Variants of a minibinder against a RelE/ParE family toxin

The target is a type II toxin-antitoxin system RelE/ParE family toxin from Eubacteriales.

Target sequence: MRIKFKKTAVEDMRATERYIREQLNNPSAAAKLTRRVYDAIMLLEDNPFMGTELCSRYAVDTDIRFLVVAKQIVFYRVVGNEYVEVTRVLDGRQDYMALLF

Starting binder sequence: SEEEEIKEIRKIAEEVAKEFLEKKGVEIEIERIFPNVEDEDADENIQVITIILNYRFKEGGPFEVALILVYIKKMEEIAEELRKELEEYLALN

Modelled complex:
């Protein structure tokens, strides 16, 4: 199943990488995190339903699923059994429910 | 076709990568291209492309991954927009 990114998801990943590289002065950690998150997202090509349904964890009417990768949460949807849409990539300590809705 | 579009974008990106190696000493390898990134707020005439690439400044050193967003109205704009984004991302002035 094909992967598509929303712009917000790519911006989330770039912002996190830049923060770690520049603000925390840790380019090695920034690169490792980026690689781990990207590689985990690519697993969805063959395993589109491997993520947890958000509605099983919260009382919300949504088709959003999520993966936890190195304290980041990848939010995605399976659209019409045609493709996976990656919507956000957020830190697990954020109020991500407010950012999703 | 999306496959043909990806091939065209890759060809352009690889030419830019060659320029960066020759003129800036940065080795760049194109890993993957996502030619149609969804942008809810985008002008309908703007295509948003994500390019996944690996780069290194030191021969024999480790490659690092980068995700580069390119906004274009026409395919011929890709090279200039990619150069701009890479220079900013890699802090090359």
């Amino acid at each position: 199943m094909r992967i598509k990114f929303k712009k917000t998801a790519v911006e989330d990943m770039r912002a996190t990488e830049r923060y770690i590289r520049e603000q925390l002065n840790n380019p090695s950690a920034a690169a490792k995190l980026t690689r781990r998150v990207y590689d985990a997202i690519m697993l969805l090509e063959d395993n589109p339903f491997m993520g947890t349904e958000l509605c099983s964890r919260y009382a919300v009417d949504t088709d959003i699923r999520f993966l936890v990768v190195a304290k980041q949460i990848v939010f995605y949807r399976v659209v019409g059994n045609e493709y996976v849409e990656v919507t956000r990539v957020l830190d697990g300590r954020q109020d991500y429910m407010a950012l999703l809705f | 076709s999306e496959e043909e579009e990806i091939k065209e974008i890759r060809k352009i990106a690889e030419e830019v990568a060659k320029e960066f190696l020759e003129k800036k000493g940065v080795e760049i390898e194109i890993e993957r291209i996502f030619p149609n990134v969804e942008d809810e707020d985008a002008d309908e005439n703007i295509q948003v492309i994500t390019i996944i690439l690996n780069y290194r400044f030191k021969e024999g050193g480790p490659f690092e991954v980068a995700l580069i967003l390119v906004y274009i109205k026409k395919m011929e704009e890709i090279a200039e927009e990619l150069r701009k984004e890479l220079e900013e991302y890699l802090a090359l002035n």

All structures and binding effects described here come from computation, not from measurement.

1. The first design changes the starting binder's arginine 32 to lysine, glutamate 40 to aspartate, glutamate 64 to leucine and valine 65 to proline. It is predicted to bind worse. Lys32 and Asp40 preserve the salt bridges to target Glu45 and Lys6, and Leu64 still rests on target Ala31. Pro65 keeps the valine's contacts with target Thr34 and Arg35 and adds Ala31. These contacts do not explain the decline, and the start remains the running best.

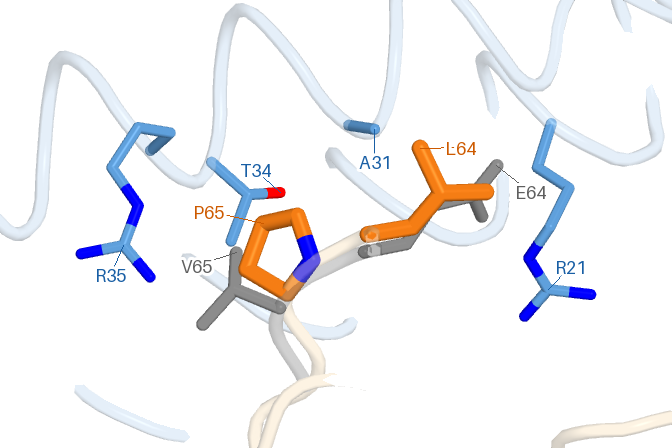
Valine 65 to proline and glutamate 64 to leucine near target Ala31, Thr34 and Arg35, with old side chains gray, new ones orange and target residues blue. Only one of the repeated predictions is pictured each time, with dashes for its possible hydrogen bonds; a bond that most other predictions lack is treated as absent in the text.

2. Mutating tyrosine 71 to glutamate, in the binder's third strand, gives a design predicted to bind far better. The tyrosine lies against target Lys7, whereas the glutamate forms a salt bridge with it, and binder Val48 now touches the same lysine. The gain probably comes from giving this positive side chain a complementary charge. This design becomes the running best.

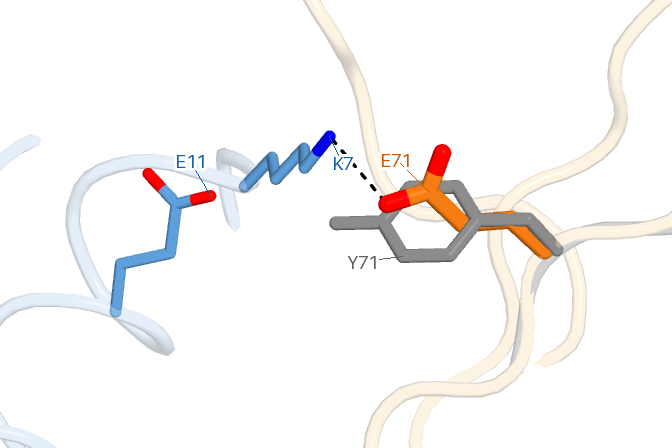
Tyrosine 71 to glutamate, with target Lys7 and Glu11.

3. With glutamate 2 to leucine and glutamate 38 to asparagine, the design is predicted to bind far worse. In the first helix, Leu2 gives up a salt bridge to target Arg2. In the loop after the first strand, Glu38 makes backbone hydrogen bonds to target Phe5 and Lys7, but Asn38 holds no stable contact here. Binder Pro35 and Asn36 engage the target instead, while Val37 leaves target Phe5 and Lys7. This rearrangement may be the cost, though neither mutation is tested alone.

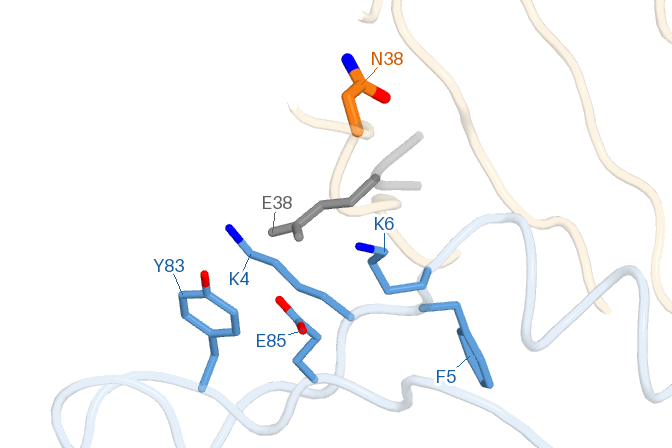
Glutamate 38 to asparagine beside target Phe5, Lys6 and Glu85.

4. This design combines glutamate 38 to tryptophan with valine 65 to aspartate and is predicted to bind far worse. No reliable pose emerges, so only the old contacts offer clues. A bulky ring may disturb the loop's pairing with the target backbone, or a carboxylate may be poorly accommodated where valine sits against target Thr34 and Arg35.

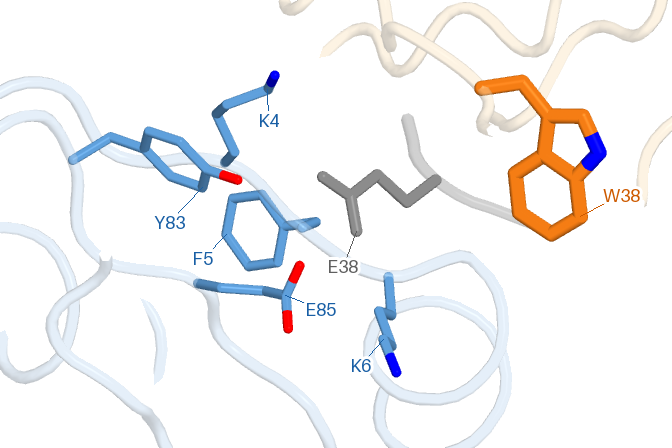
Glutamate 38 to tryptophan, overlaid on the running best's pose near target Phe5, Lys6 and Tyr83.

5. Four mutations come together: phenylalanine 34 to tyrosine, valine 37 to serine, valine 48 to leucine and leucine 67 to phenylalanine. Predicted binding is far worse. In the first strand, Tyr34 retains target Ile3 and Phe5 but loses Tyr38 and Met42. Ser37 only grazes target Phe5, where valine spans Phe5 to Lys7. Leu48 still meets target Lys7, and Phe67 reaches beyond target Met13 to Phe5, Thr34 and Tyr38. Lost nonpolar packing at 34 and 37 plausibly outweighs anything the new ring adds.

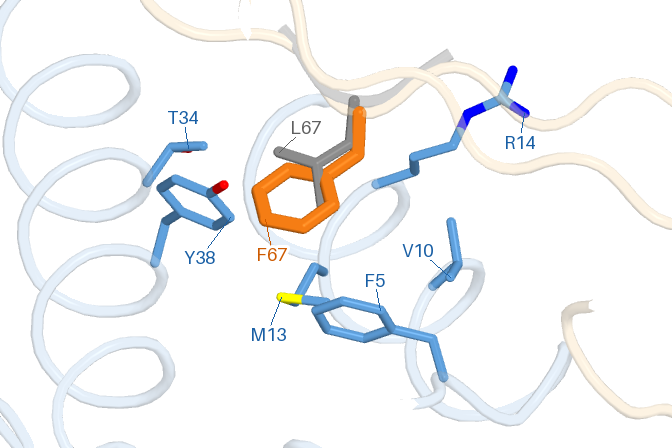
Leucine 67 to phenylalanine among target Phe5, Met13, Thr34 and Tyr38.

6. Changing valine 65 to serine and leucine 67 to methionine, both in the third strand, yields a design predicted to bind far worse. Ser65 hydrogen-bonds to target Arg35 but no longer covers Thr34. Met67 touches target Val10 as well as Met13, while binder Phe34 loses target Ile3. A small polar residue may be a poor substitute for the packing at 65, although the flexible methionine could share the blame.

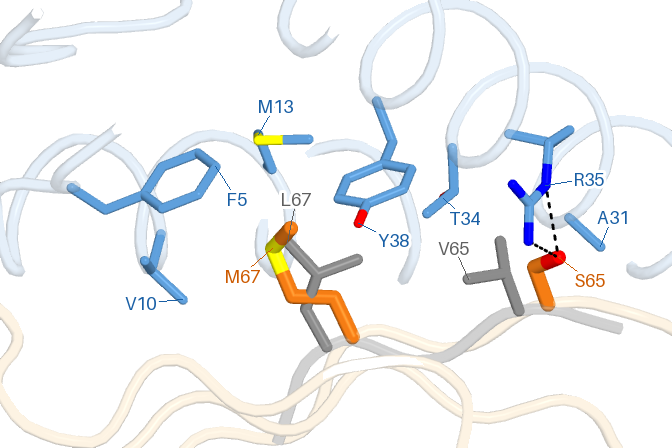
Leucine 67 to methionine and valine 65 to serine, with target Val10, Met13, Thr34 and Arg35.

7. In the second strand, threonine 50 to lysine accompanies isoleucine 52 to aspartate, and the design is predicted to bind worse. Thr50 hardly reaches target Val10, whereas Lys50 lies on both Phe5 and Val10. Asp52 stays against target Tyr38, and binder Val37 loses target Phe5 and Lys6. Neither new charge finds a salt bridge on the target, so shedding water against these largely nonpolar residues probably goes unrewarded.

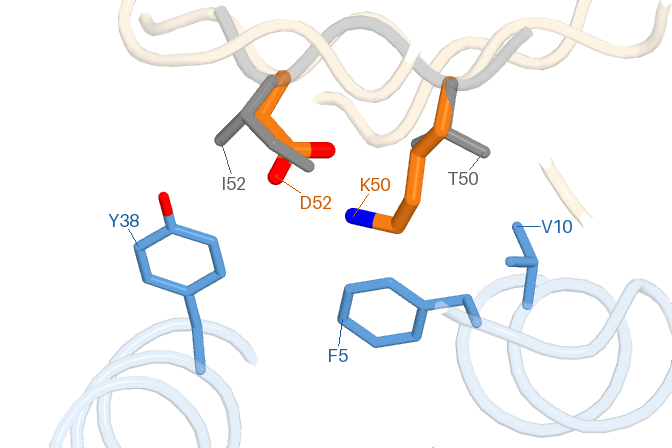
Threonine 50 to lysine and isoleucine 52 to aspartate opposite target Phe5, Val10 and Tyr38.

8. The loop receives valine 37 to tryptophan and glutamate 38 to lysine. This design is predicted to bind worse. Trp37 keeps target Lys6 but trades Phe5 and Lys7 for Lys4, Tyr83 and Glu85. Lys38 removes a negative charge near target Glu85, yet loses the backbone hydrogen bonds, and binder Asp39 loses its salt bridge to target Lys7. The tryptophan's new contacts apparently cannot make up for the loosened loop.

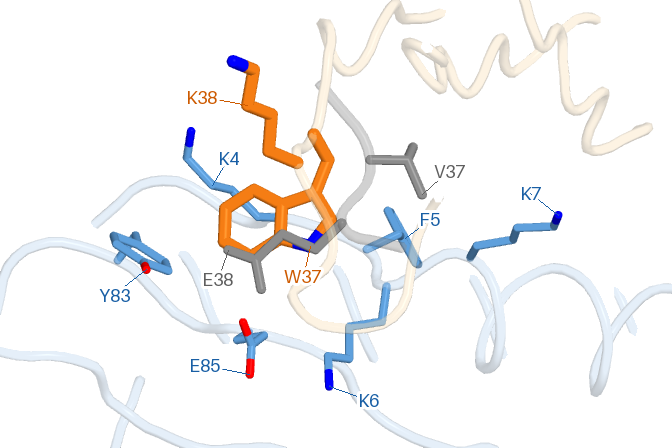
Valine 37 to tryptophan and glutamate 38 to lysine near target Lys4, Lys6, Tyr83 and Glu85.

9. A single mutation, glutamate 71 to tryptophan, leaves the design predicted to bind far worse. The salt bridge with target Lys7 gives way to simple packing, and binder Val37 and Val48 lose contacts along target residues 5 to 7. Tyrosine and tryptophan both trail glutamate here, which suggests that charge matters more than aromatic surface. The running best keeps Glu71.

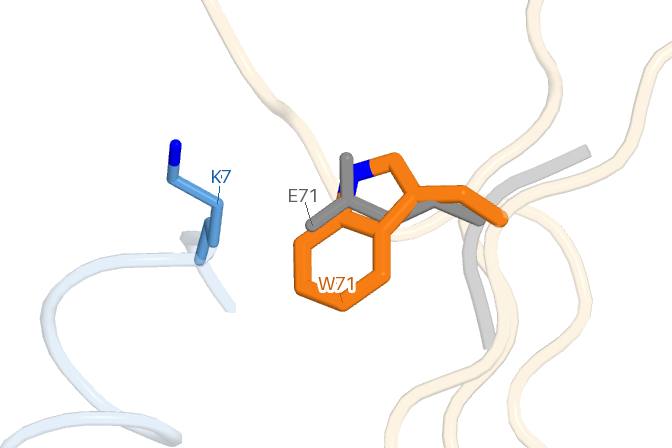
Glutamate 71 to tryptophan beside target Lys7.

10. Pairing valine 65 to isoleucine with leucine 92 to serine produces a design predicted to bind better. Isoleucine retains the branched shape that suits a strand, and with one more carbon it reaches target Tyr38 in addition to Thr34 and Arg35. In the second helix, Ser92 exchanges the leucine's contact with target Glu22 for a hydrogen bond to Arg21. Either change could supply the gain, and both pass into the running best.

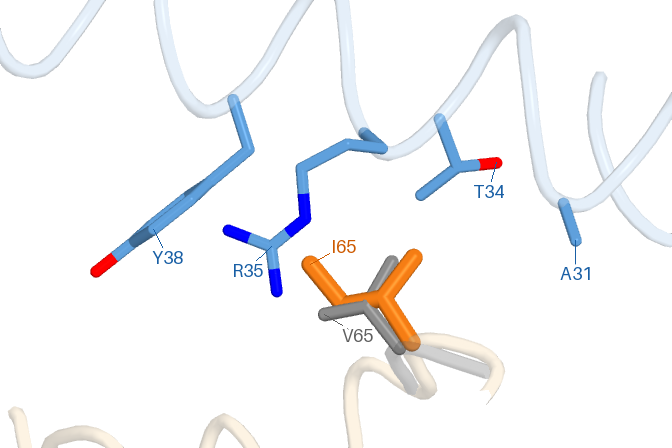
Valine 65 to isoleucine, with target Thr34, Arg35 and Tyr38.

11. The mutations are threonine 50 to leucine, lysine 58 to glycine, leucine 67 to isoleucine and tyrosine 89 to leucine. The design is predicted to bind better and becomes the running best. Leu50 covers target Phe5 and Val10, a patch the threonine scarcely reaches. Ile67 keeps target Met13 and a backbone hydrogen bond to Arg14, and adds packing against Arg14 and Thr34. Position 58 has no lasting contact before or after, Leu89 forfeits a hydrogen bond to target Glu17, and binder Val48 leaves target Lys7. Fuller packing at 50 and 67 is the likeliest benefit, though no mutation is isolated.

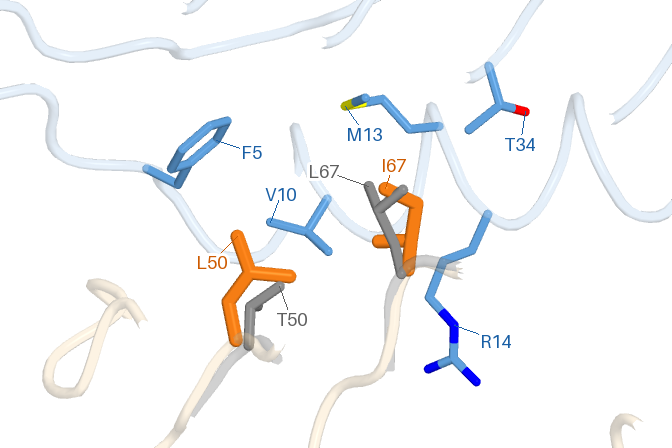
Leucine 67 to isoleucine and threonine 50 to leucine against target Phe5, Val10, Met13, Arg14 and Thr34.

12. With isoleucine 65 to proline and serine 92 to alanine, predicted binding is about the same. Pro65 holds target Thr34 and Arg35 and swaps Tyr38 for Ala31. Ala92 loses the hydrogen bond to target Arg21, which suggests that this bond is worth little. The running best is unchanged.

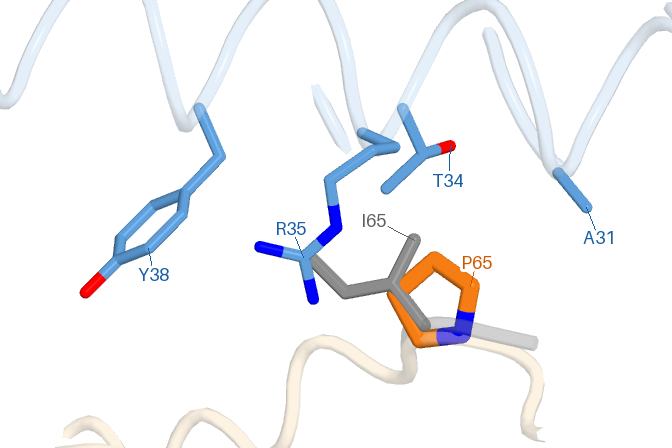
Isoleucine 65 to proline near target Ala31, Thr34, Arg35 and Tyr38.

13. A design carrying glutamate 2 to tyrosine and glutamate 40 to glutamine is predicted to bind about as well as the running best, and does not replace it. Tyr2 leans on target Arg2 in place of a salt bridge, and Gln40 lets go of target Lys6. These two charge pairs appear dispensable, perhaps because water competes for them, although the tyrosine's packing could offset a loss.

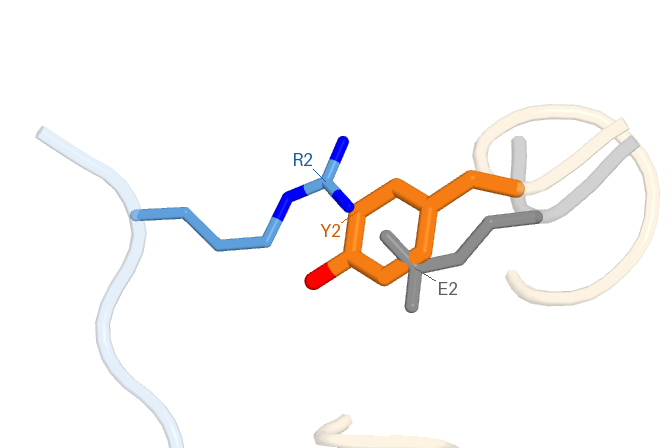
Glutamate 2 to tyrosine beside target Arg2.

14. Mutating arginine 32 to asparagine and glutamate 38 to asparagine makes little difference to predicted binding, and neither is kept. Asn32 replaces the salt bridge to target Glu45 with a hydrogen bond to target Tyr38. Binder Asn38 retains the backbone bonds to target Phe5 and Lys7 and also hydrogen-bonds to target Glu85. The contrast with design 3, where the same residue is disengaged, suggests that the seating of the loop matters more than the choice between these side chains.

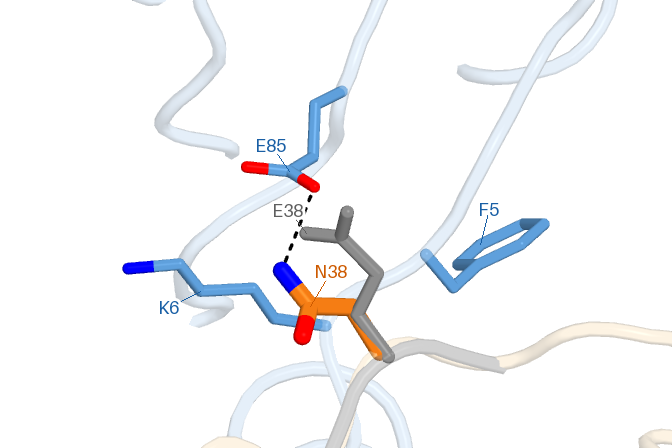
Glutamate 38 to asparagine, with target Phe5, Lys6 and Glu85.

15. Arginine 32 to lysine is combined with isoleucine 67 to leucine, and the design is predicted to bind about equally well. Lys32 maintains the salt bridge to target Glu45. Leu67 keeps target Met13 and the backbone bond to Arg14 but loses the packing on Arg14 and Thr34. That extra packing therefore seems unlikely to explain design 11 by itself. The running best stands.

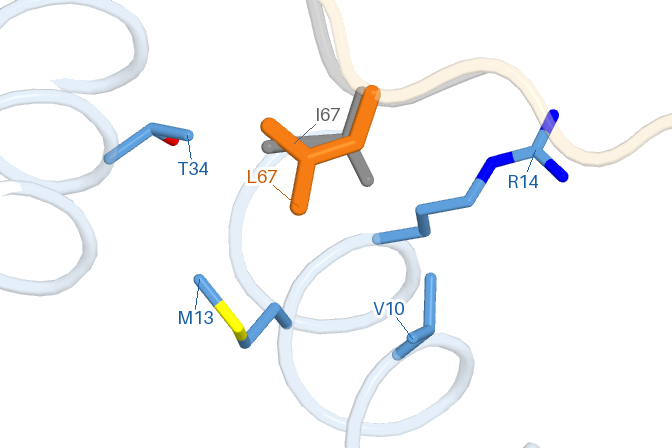
Isoleucine 67 to leucine among target Val10, Met13, Arg14 and Thr34.

16. This design has arginine 32 to isoleucine, phenylalanine 34 to tryptophan, glutamate 40 to tyrosine and leucine 50 to tryptophan. It is predicted to bind far worse and cannot be placed on the target with confidence. Binder Phe34 and Leu50 both touch target Phe5 in the running best, so two tryptophans may overcrowd that patch. The charges that pair with target Glu45 and Lys6 are also removed.

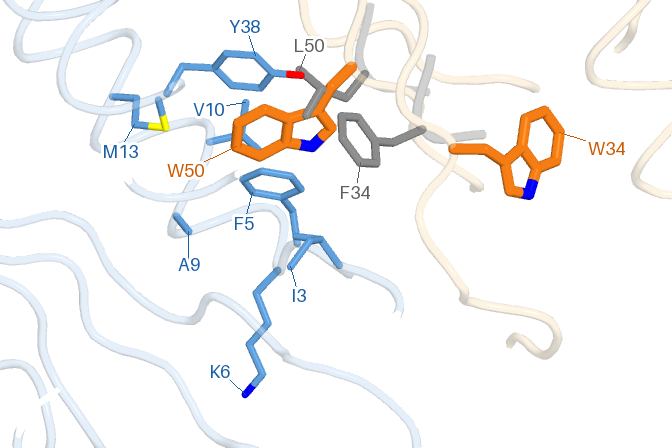
Leucine 50 to tryptophan and phenylalanine 34 to tryptophan, overlaid on the running best's pose near target Phe5, Val10 and Tyr38.

17. Isoleucine 65 to proline, on its own, leaves predicted binding essentially unchanged. Proline again touches target Ala31, Thr34 and Arg35 while giving up Tyr38. Although proline often disrupts strands, its nonpolar ring seems an adequate substitute here, which makes it a doubtful culprit in design 1. The running best retains isoleucine.

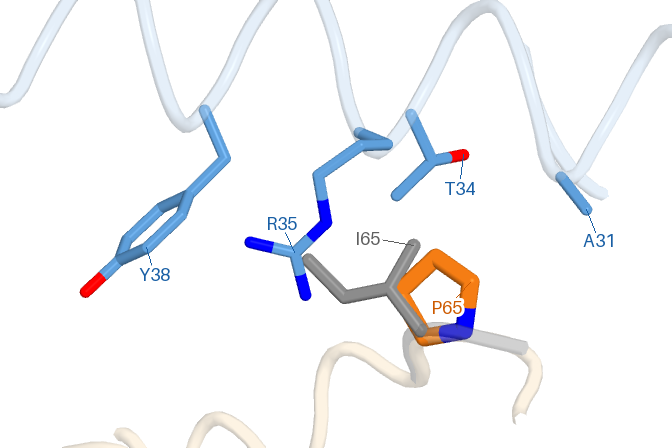
Isoleucine 65 to proline opposite target Ala31, Thr34, Arg35 and Tyr38.

18. With arginine 32 to phenylalanine, phenylalanine 34 to proline, glutamate 40 to aspartate and tyrosine 55 to lysine, the design is predicted to bind far worse. Its pose is too uncertain to assign contacts. Proline removes the aromatic ring that meets target Phe5 and Met42, a plausible cause, and Phe32 cannot form the salt bridge to target Glu45. Binder Tyr55 has no consistent target contact, so any effect there may act through the fold.

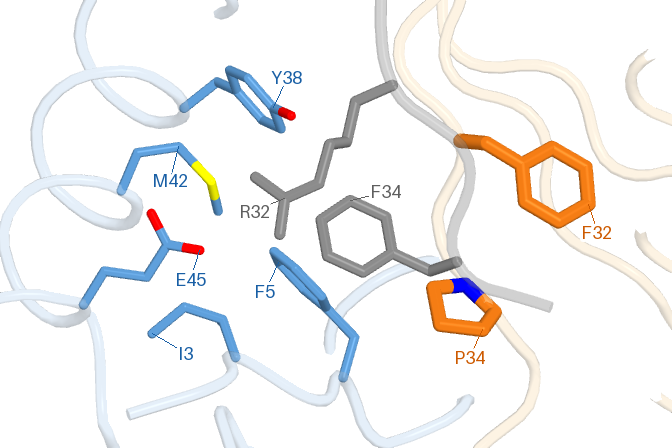
Phenylalanine 34 to proline and arginine 32 to phenylalanine, with target Phe5, Tyr38, Met42 and Glu45.

The best design overall is design 11, which has a confidently modelled interface and is predicted to bind far better than the start. It carries Glu71 from design 2, Ile65 and Ser92 from design 10, and its own Leu50, Gly58, Ile67 and Leu89.

Final binder sequence: SEEEEIKEIRKIAEEVAKEFLEKKGVEIEIERIFPNVEDEDADENIQVILIILNYRFGEGGPFEIAIILVEIKKMEEIAEELRKELEELLASN

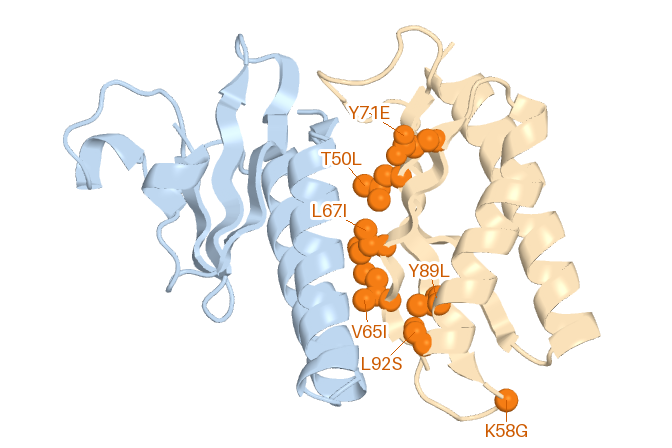
The whole final complex, with the target pale blue, the binder pale orange and side chains that differ from the start as orange spheres.

Against this target, the predictions most clearly favor glutamate at binder position 71, paired with target Lys7. They also favor a loop whose backbone at position 38 bonds to target Phe5 and Lys7, flanked by binder Val37 and Asp39. The salt bridges from binder positions 2, 32 and 40 appear more negotiable.

Across the binder's sheet, the predictions favor nonpolar side chains of fitting size, though the evidence comes mostly from combined mutations. These are phenylalanine at 34 for target Phe5 and Met42, leucine at 50 for target Phe5 and Val10, and isoleucine at 52 for target Tyr38. Isoleucine or proline serves at 65 against target Thr34 and Arg35, and isoleucine or leucine at 67 against target Met13. The predictions disfavor aromatic residues at 71, along with designs that put charges at 50 and 52, small polar residues at 65 or tryptophans at both 34 and 50, or that pull the loop off the target backbone.